The target is a CsgH-like domain-containing protein from Burkholderia: MVGIHDLNAYFDIAASAGGVNIVPHVQAAAPVDVSYSLRITKTGGAGSASLTRSGESRLAGGEDRPLATMRLSVDSGDICKATLVLHVNGEHAEYSVDCNPQRASN

The starting binder was an antibody Fv: VH: QITLKESGPTLVKPTQTLTLTCTFSGFSLATSFFNVSWIRQPPGKALEWLALIDFFDEETNNPSLKSRLTVTKDTSKNQVVLTMTNMDPVDTATYYCARRTSNSGFAYWGQGTLVTVSS VL: DIQMTQSPSSLSTSVGDRVTITCRASQGIFDDLAWYQQKPGKAPKLLIYEASTLQSGVASRFSGSGSGTDFTFTISSLQPEDVATYFCQQDYLDIWTFGQGTKLEIK

Predicted complex (target, then binder):
């Protein structure tokens, strides 16, 4: 039975025109169904915004699966946090990253 | 097959508190991640989004109604509950629970329940 | 909040005609726009998401286009069963907002 420790998850975060593209990825060594919840929050001078998404994905073994593609307008001073929670076979784990590439060090 | 069904009172007096329940079938709130929204529609008017609750128990409310709205979930009953205080005749509407998935709008809706606020 | 302005508010036309409905967002929403059909006494039905992607099981005569702030919904050849109210919705940020709707009738 595939458990949460048998999954590999990460975010692909890239600057784009007018903002950032945020793509969570998940990979499992064996076939498994996962549920996910994704939350992106942005805070800054213009105030706060949030995006929430959720869904299910059927993973083939060895497959690297993008779960969703999201876009968000961000300014260089904004604090952006992306949080992915995966749930598989009664277990869950959380993955978080900074999603404002304009704040990354040069 | 995933289904949603709203339940609660259909008639409420002004100033009373409304409690509506959305019951889910075809998936488990305890083991499946999602966010669930409450959306209302006054007769003959546009849809108005009210609030959501996500897997993290984070609630987001429509700012114009924030002080009146509470959304909770009860995973043991597979339910999401809306509480709306100080009801007024202008709150008469059909109330829906709805679910979206990533990159798609609200694909899943309950049948809706009409709540009339009247003396 | 992101305001959604929809036009026209009502439309009366003939079976077989091309129908066009527009929606404008008060700020850029990329292509995160959905279109719904609603018949009296029923919940809305999702037709199109991501501005132009047809929901599974929806007839191919329905289509959508646009990005940024200006969006268009089209019925290529109106059918009798398409009599309904149609709404756009910005699907970009959590405080979801809807257009006021376009009531479509047949002459």

The site lay mostly on the target's strands. The heavy chain covered a patch around Ser35, Arg39, Val85 and His87, the light chain reached Arg71, Leu72 and Ser73, and both met the strand running from Ala49 to Glu56. Binder residues are always marked heavy or light, all others belong to the target, and numbering is sequential along each chain. All structures and outcomes come from computational prediction, with no experimental confirmation.

The first variant, heavy F55T + S102T, left predicted binding essentially unchanged from the start. Heavy Thr55 lost the ring's packing against Val85, and heavy Thr102 gave up both Tyr36 packing and a backbone hydrogen bond to Ser54. Nearby heavy-chain rings found new partners, which may have compensated.

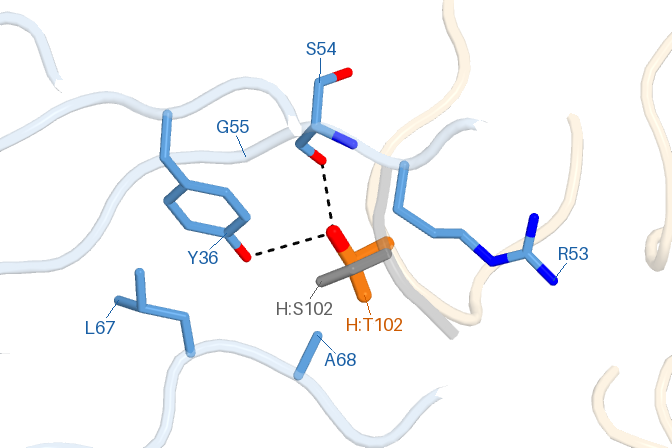
Heavy S102T near Tyr36 and Ser54, with the old side chain gray, the new one orange and target residues blue. Throughout, dashed lines are the polar contacts of just the one model drawn; the description keeps to bonds found in a majority of the models.

Light F30R + D31M sharply reduced predicted binding. Light Phe30 had rested against Arg71 and Leu72, while light Asp31 formed a salt bridge with Arg71. The variant could not be placed reliably, but removing an acid and adding a positive charge beside an arginine plausibly turned attraction into repulsion.

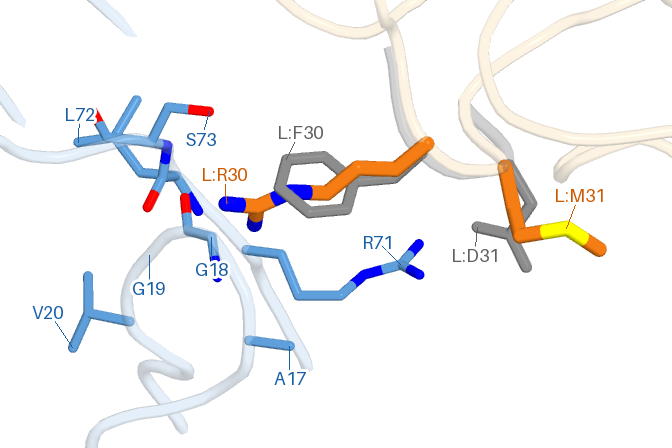
Light F30R + D31M laid onto the earlier pose, near Arg71 and Leu72.

Heavy R100D + light F30W scored below the start. An acid might seem a better neighbor for Arg53, yet heavy Asp100 formed no salt bridge and lost the arginine's packing there, along with its hydrogen bond to the Thr52 backbone. Light Trp30 kept Arg71 but let go of Leu72.

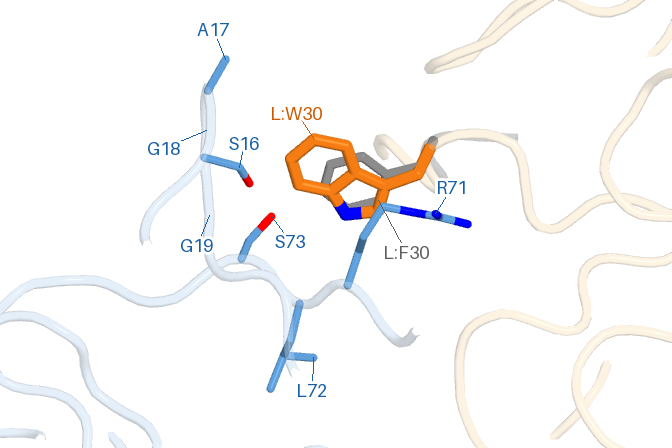
Light F30W near Arg71, Leu72 and Ser73.

Heavy F55L + S102F was predicted to be tolerated, without a gain. Heavy Leu55 packed against His87 instead of Val85. Heavy Phe102 left Tyr36 for Arg53, Ala68 and Met70, while preserving the Ser54 hydrogen bond, which uses only backbone atoms.

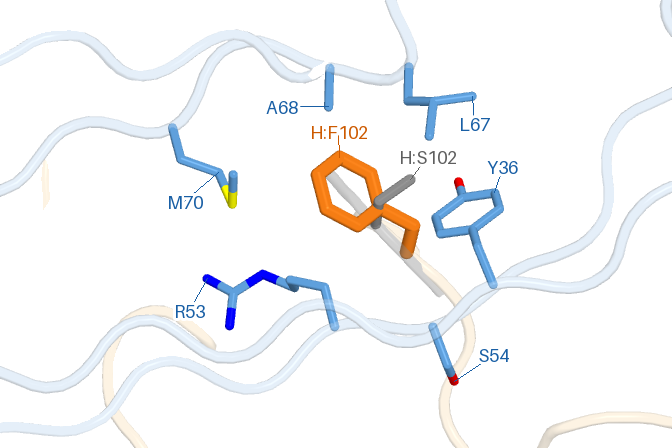
Heavy S102F among Tyr36, Arg53, Ala68 and Met70.

Heavy T101V + light F30G was predicted to destabilize the complex severely, and no dependable structure emerged. Heavy Thr101 had only grazed Ser54, so stripping the light-chain ring away from Arg71 and Leu72 seems the likelier cause, though the edits were not separated.

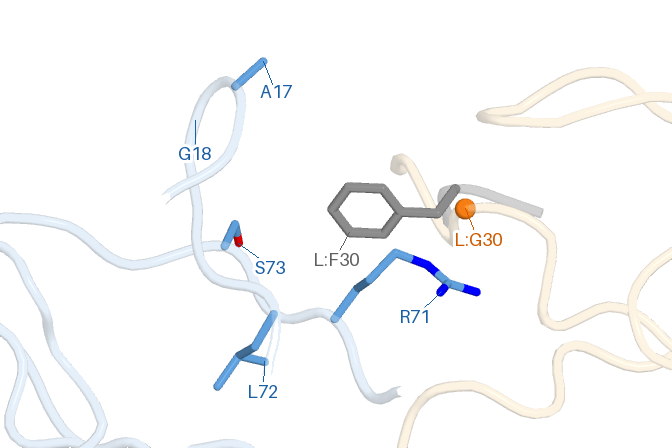
Light F30G beside Arg71 and Leu72.

With heavy S32L + light Y92D, predicted binding fell steeply. Light Tyr92 had packed against Leu72 and hydrogen-bonded to Ser73 and, through its backbone, Arg53. The short, charged aspartate kept none of this. Heavy position 32 remained peripheral, which points toward the tyrosine as the costlier loss.

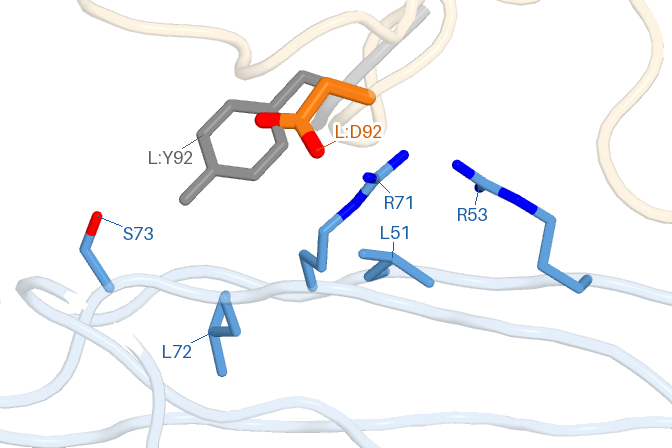
Light Y92D near Arg53, Leu72 and Ser73.

Heavy S32G + light F30Y scored about level with the start. Heavy Ser32 had little contact to lose, and light Tyr30 still lay against Arg71, though no longer Leu72. Tyrosine retains phenylalanine's flat six-membered ring, a suitable surface for an arginine to rest on.

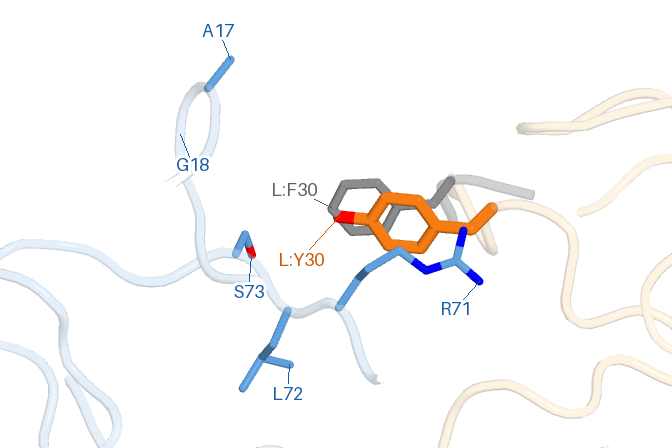
Light F30Y next to Arg71 and Leu72.

Heavy F33P + N103G made little difference to predicted binding. Heavy Phe33 had spanned Ser35 to Ser37 and Val85 to His87, whereas proline reached only Ser35. Heavy Gly103 shed merely glancing contacts. The contacts do not explain why losing so much packing cost so little.

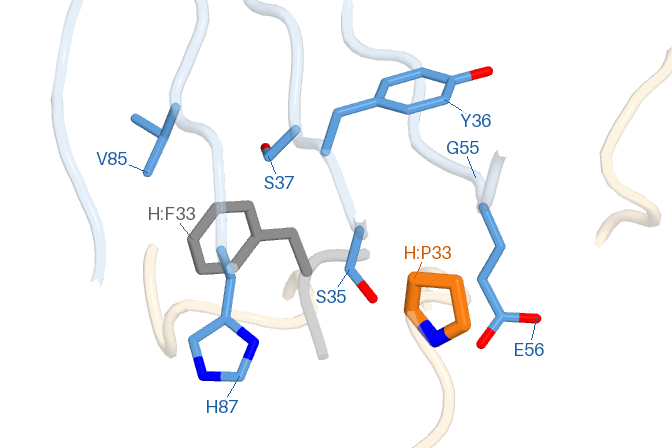
Heavy F33P near Ser35, Tyr36, Val85 and His87.

Heavy A30G + light F30V was inferior by the score. Heavy Ala30 had only brushed His87. The smaller light Val30 touched Arg71 but not Leu72, and light Asp31 and light Asp32 lost their salt bridges to Arg71, suggesting that the ring had helped position that arginine.

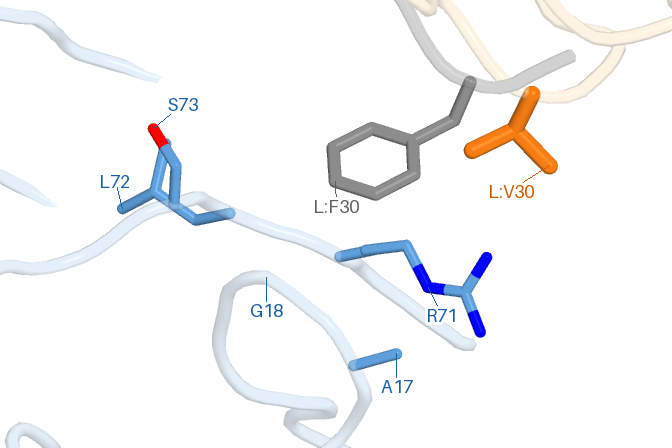
Light F30V near Arg71 and Leu72.

Heavy F33P + N35E left predicted binding about the same. The proline again packed only against Ser35, and heavy Glu35 lost the asparagine's hydrogen bonds to Thr52 and Ser54. New bonds from heavy Ser102 to Ser54 and heavy Asn103 to Arg53 may have offset this.

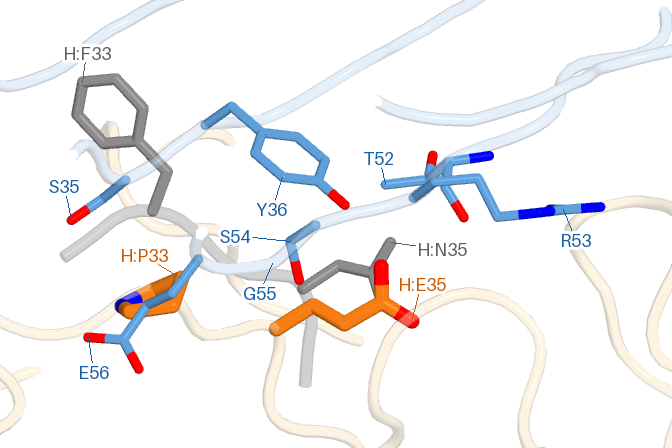
Heavy F33P + N35E near Ser35, Thr52 and Ser54.

Heavy N35I + E58D improved predicted binding and replaced the start as the best design so far. Heavy Ile35 exchanged hydrogen bonds for packing against Thr52 and Ser54, while heavy Asp58, like the glutamate before it, only skimmed Arg39. A nonpolar side chain is cheaper to bury than an amide, which could explain the gain, although either edit may have contributed.

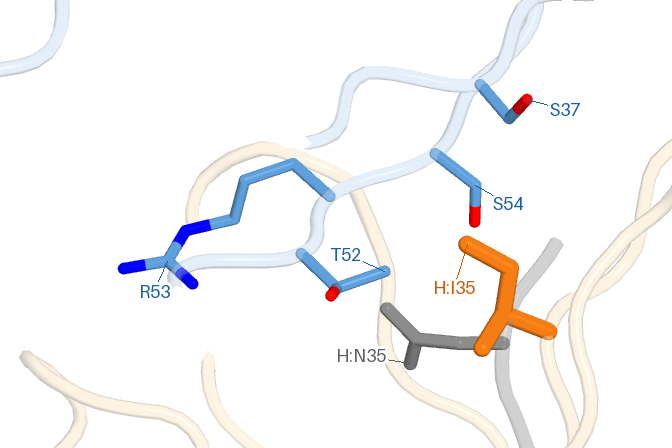
Heavy N35I beside Thr52, Arg53 and Ser54.

On that new background, heavy F33Y + F56T was predicted to be neutral. Heavy Tyr33 made only faint contact with Ser35, and heavy Thr56 kept Val85 but lost His92. Fresh contacts with Glu56 and Tyr36 from neighboring heavy-chain residues perhaps made up the difference.

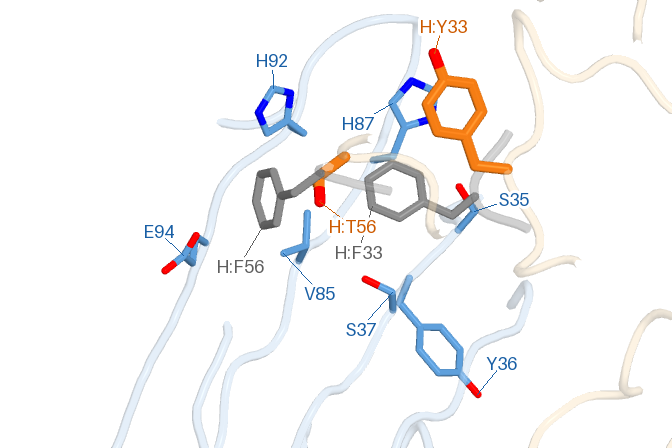
Heavy F33Y + F56T near Ser35, Val85 and His92.

Heavy I35L + light Y92G scored far below the best design so far. Light Gly92 retained the backbone hydrogen bond to Arg53 but lost Leu72 and Ser73, suggesting that the tyrosine side chain itself mattered. Heavy Leu35 also lost packing against Thr52 and may share the blame.

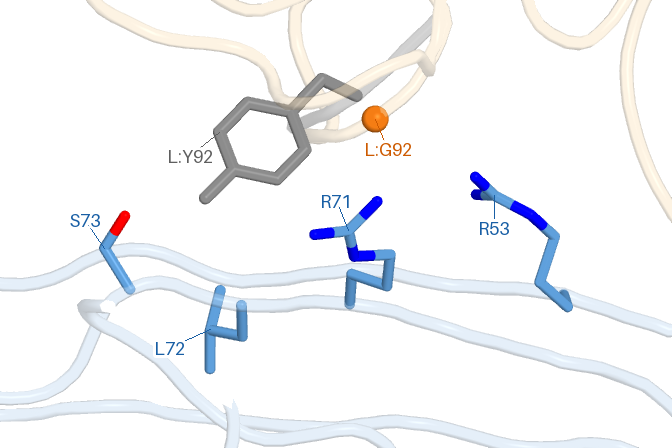
Light Y92G near Arg53, Leu72 and Ser73.

Heavy I35T + light Y92R was predicted to be highly damaging. There was no trustworthy pose to interpret. In chemical terms, the edits put a smaller, polar side chain beside Thr52 and replaced a ring with a positive charge near Arg53 and Arg71, where repulsion is plausible.

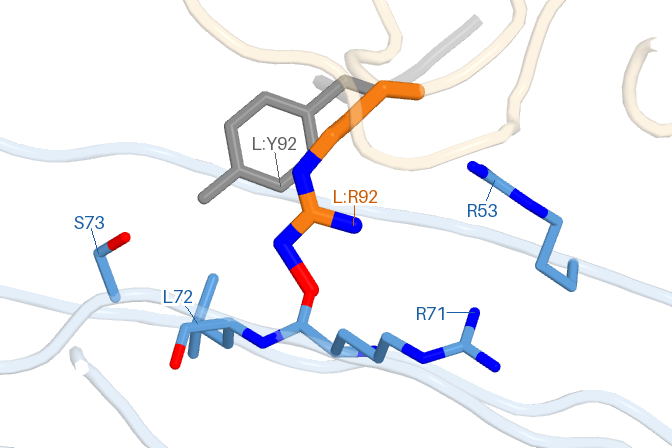
Light Y92R near Arg53, Arg71 and Leu72.

For heavy N103R + light D91Y, predicted binding was greatly reduced. Heavy Arg103 found no stable partner, while light Tyr91 kept the backbone bond to Arg53. Elsewhere, heavy Asp54 lost its salt bridge to Arg39. Both edits made the binder more positive, probably a poor match for this arginine-rich surface.

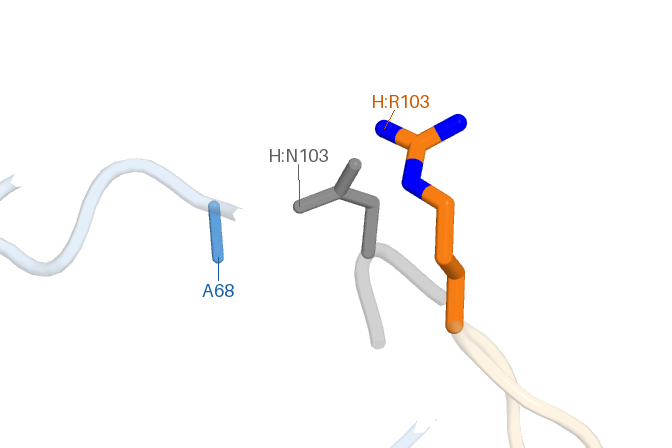
Heavy N103R with Ala68.

Heavy F33W + D54Y scored on a par with the best design so far. The bulkier heavy Trp33 only skirted the patch that phenylalanine had covered. Heavy Tyr54 traded the Arg39 salt bridge for a hydrogen bond to that residue's backbone and packing against Ser37, Arg39 and Thr52, so gains and losses may have balanced.

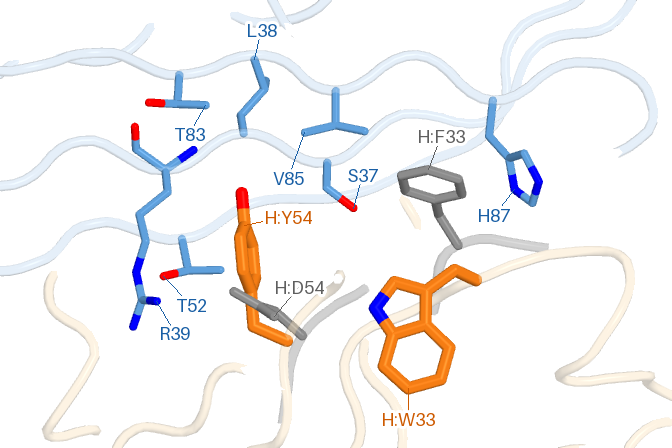
Heavy F33W + D54Y near Ser37, Arg39, Thr52 and His87.

Heavy F33H + light W96S was predicted to stabilize the complex, and both edits were carried forward. Heavy His33 preserved most of the ring packing and added hydrogen bonds to Ser35 and Ser37. Light Trp96 had hardly reached Thr52 and Arg53, and serine made no lasting contact, though removing that bulk could have helped indirectly.

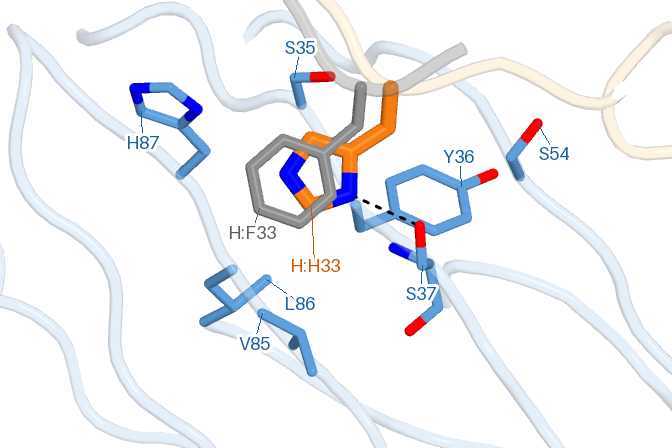
Heavy F33H among Ser35, Ser37, Val85 and His87.

Heavy H33F + T60S was far superior by the score and was kept. The restored heavy Phe33 gave up hydrogen bonding to Ser37, retained the Ser35 bond and extended its packing to Leu86 and His92. Heavy Ser60, like the threonine, only grazed Ser50, but heavy Asp58 now packed against Arg39 and heavy Arg99 formed a salt bridge with Glu56. Histidine was evidently unnecessary, and the smaller residues at heavy 60 and light 96 may have let the loops settle differently.

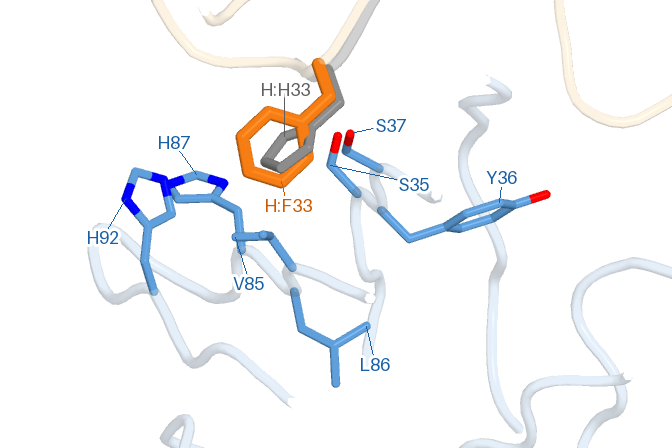
Heavy H33F among Ser35, Val85, Leu86 and His92.

That variant was the best overall, scoring far above the start with heavy N35I + E58D + T60S and light W96S: VH: QITLKESGPTLVKPTQTLTLTCTFSGFSLATSFFIVSWIRQPPGKALEWLALIDFFDDESNNPSLKSRLTVTKDTSKNQVVLTMTNMDPVDTATYYCARRTSNSGFAYWGQGTLVTVSS VL: DIQMTQSPSSLSTSVGDRVTITCRASQGIFDDLAWYQQKPGKAPKLLIYEASTLQSGVASRFSGSGSGTDFTFTISSLQPEDVATYFCQQDYLDISTFGQGTKLEIK

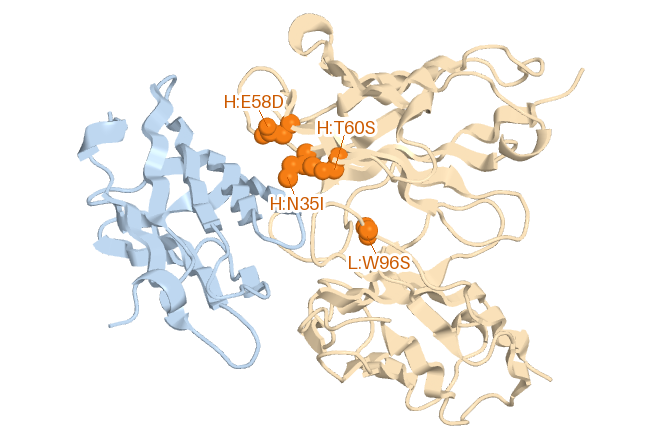
The final complex, with the target pale blue, the binder pale orange and side chains that differ from the start as orange spheres.

Around Arg71, Leu72 and Ser73, the predictions favor tyrosine at light 92 and phenylalanine or tyrosine at light 30. They also favor acids facing the target's arginines: in the final model, light Asp31 paired with Arg71, light Asp91 with Arg53 and heavy Asp58 with Arg39. Along the central strand, the preferred arrangement has heavy Ile35 packing against Thr52 to Ser54, with heavy Arg100, heavy Ser102 and light Asp94 hydrogen-bonding to the target's backbone.

Phenylalanine at heavy 33 gives the broadest modelled packing, although this position accepted very different side chains, and the top-scoring combination has serine at heavy 60 and light 96. Because edits came in pairs, these individual preferences remain inferences. The clearest things to avoid, by prediction, are removing the rings at light 30 and light 92 and adding positive charge near Arg53 and Arg71.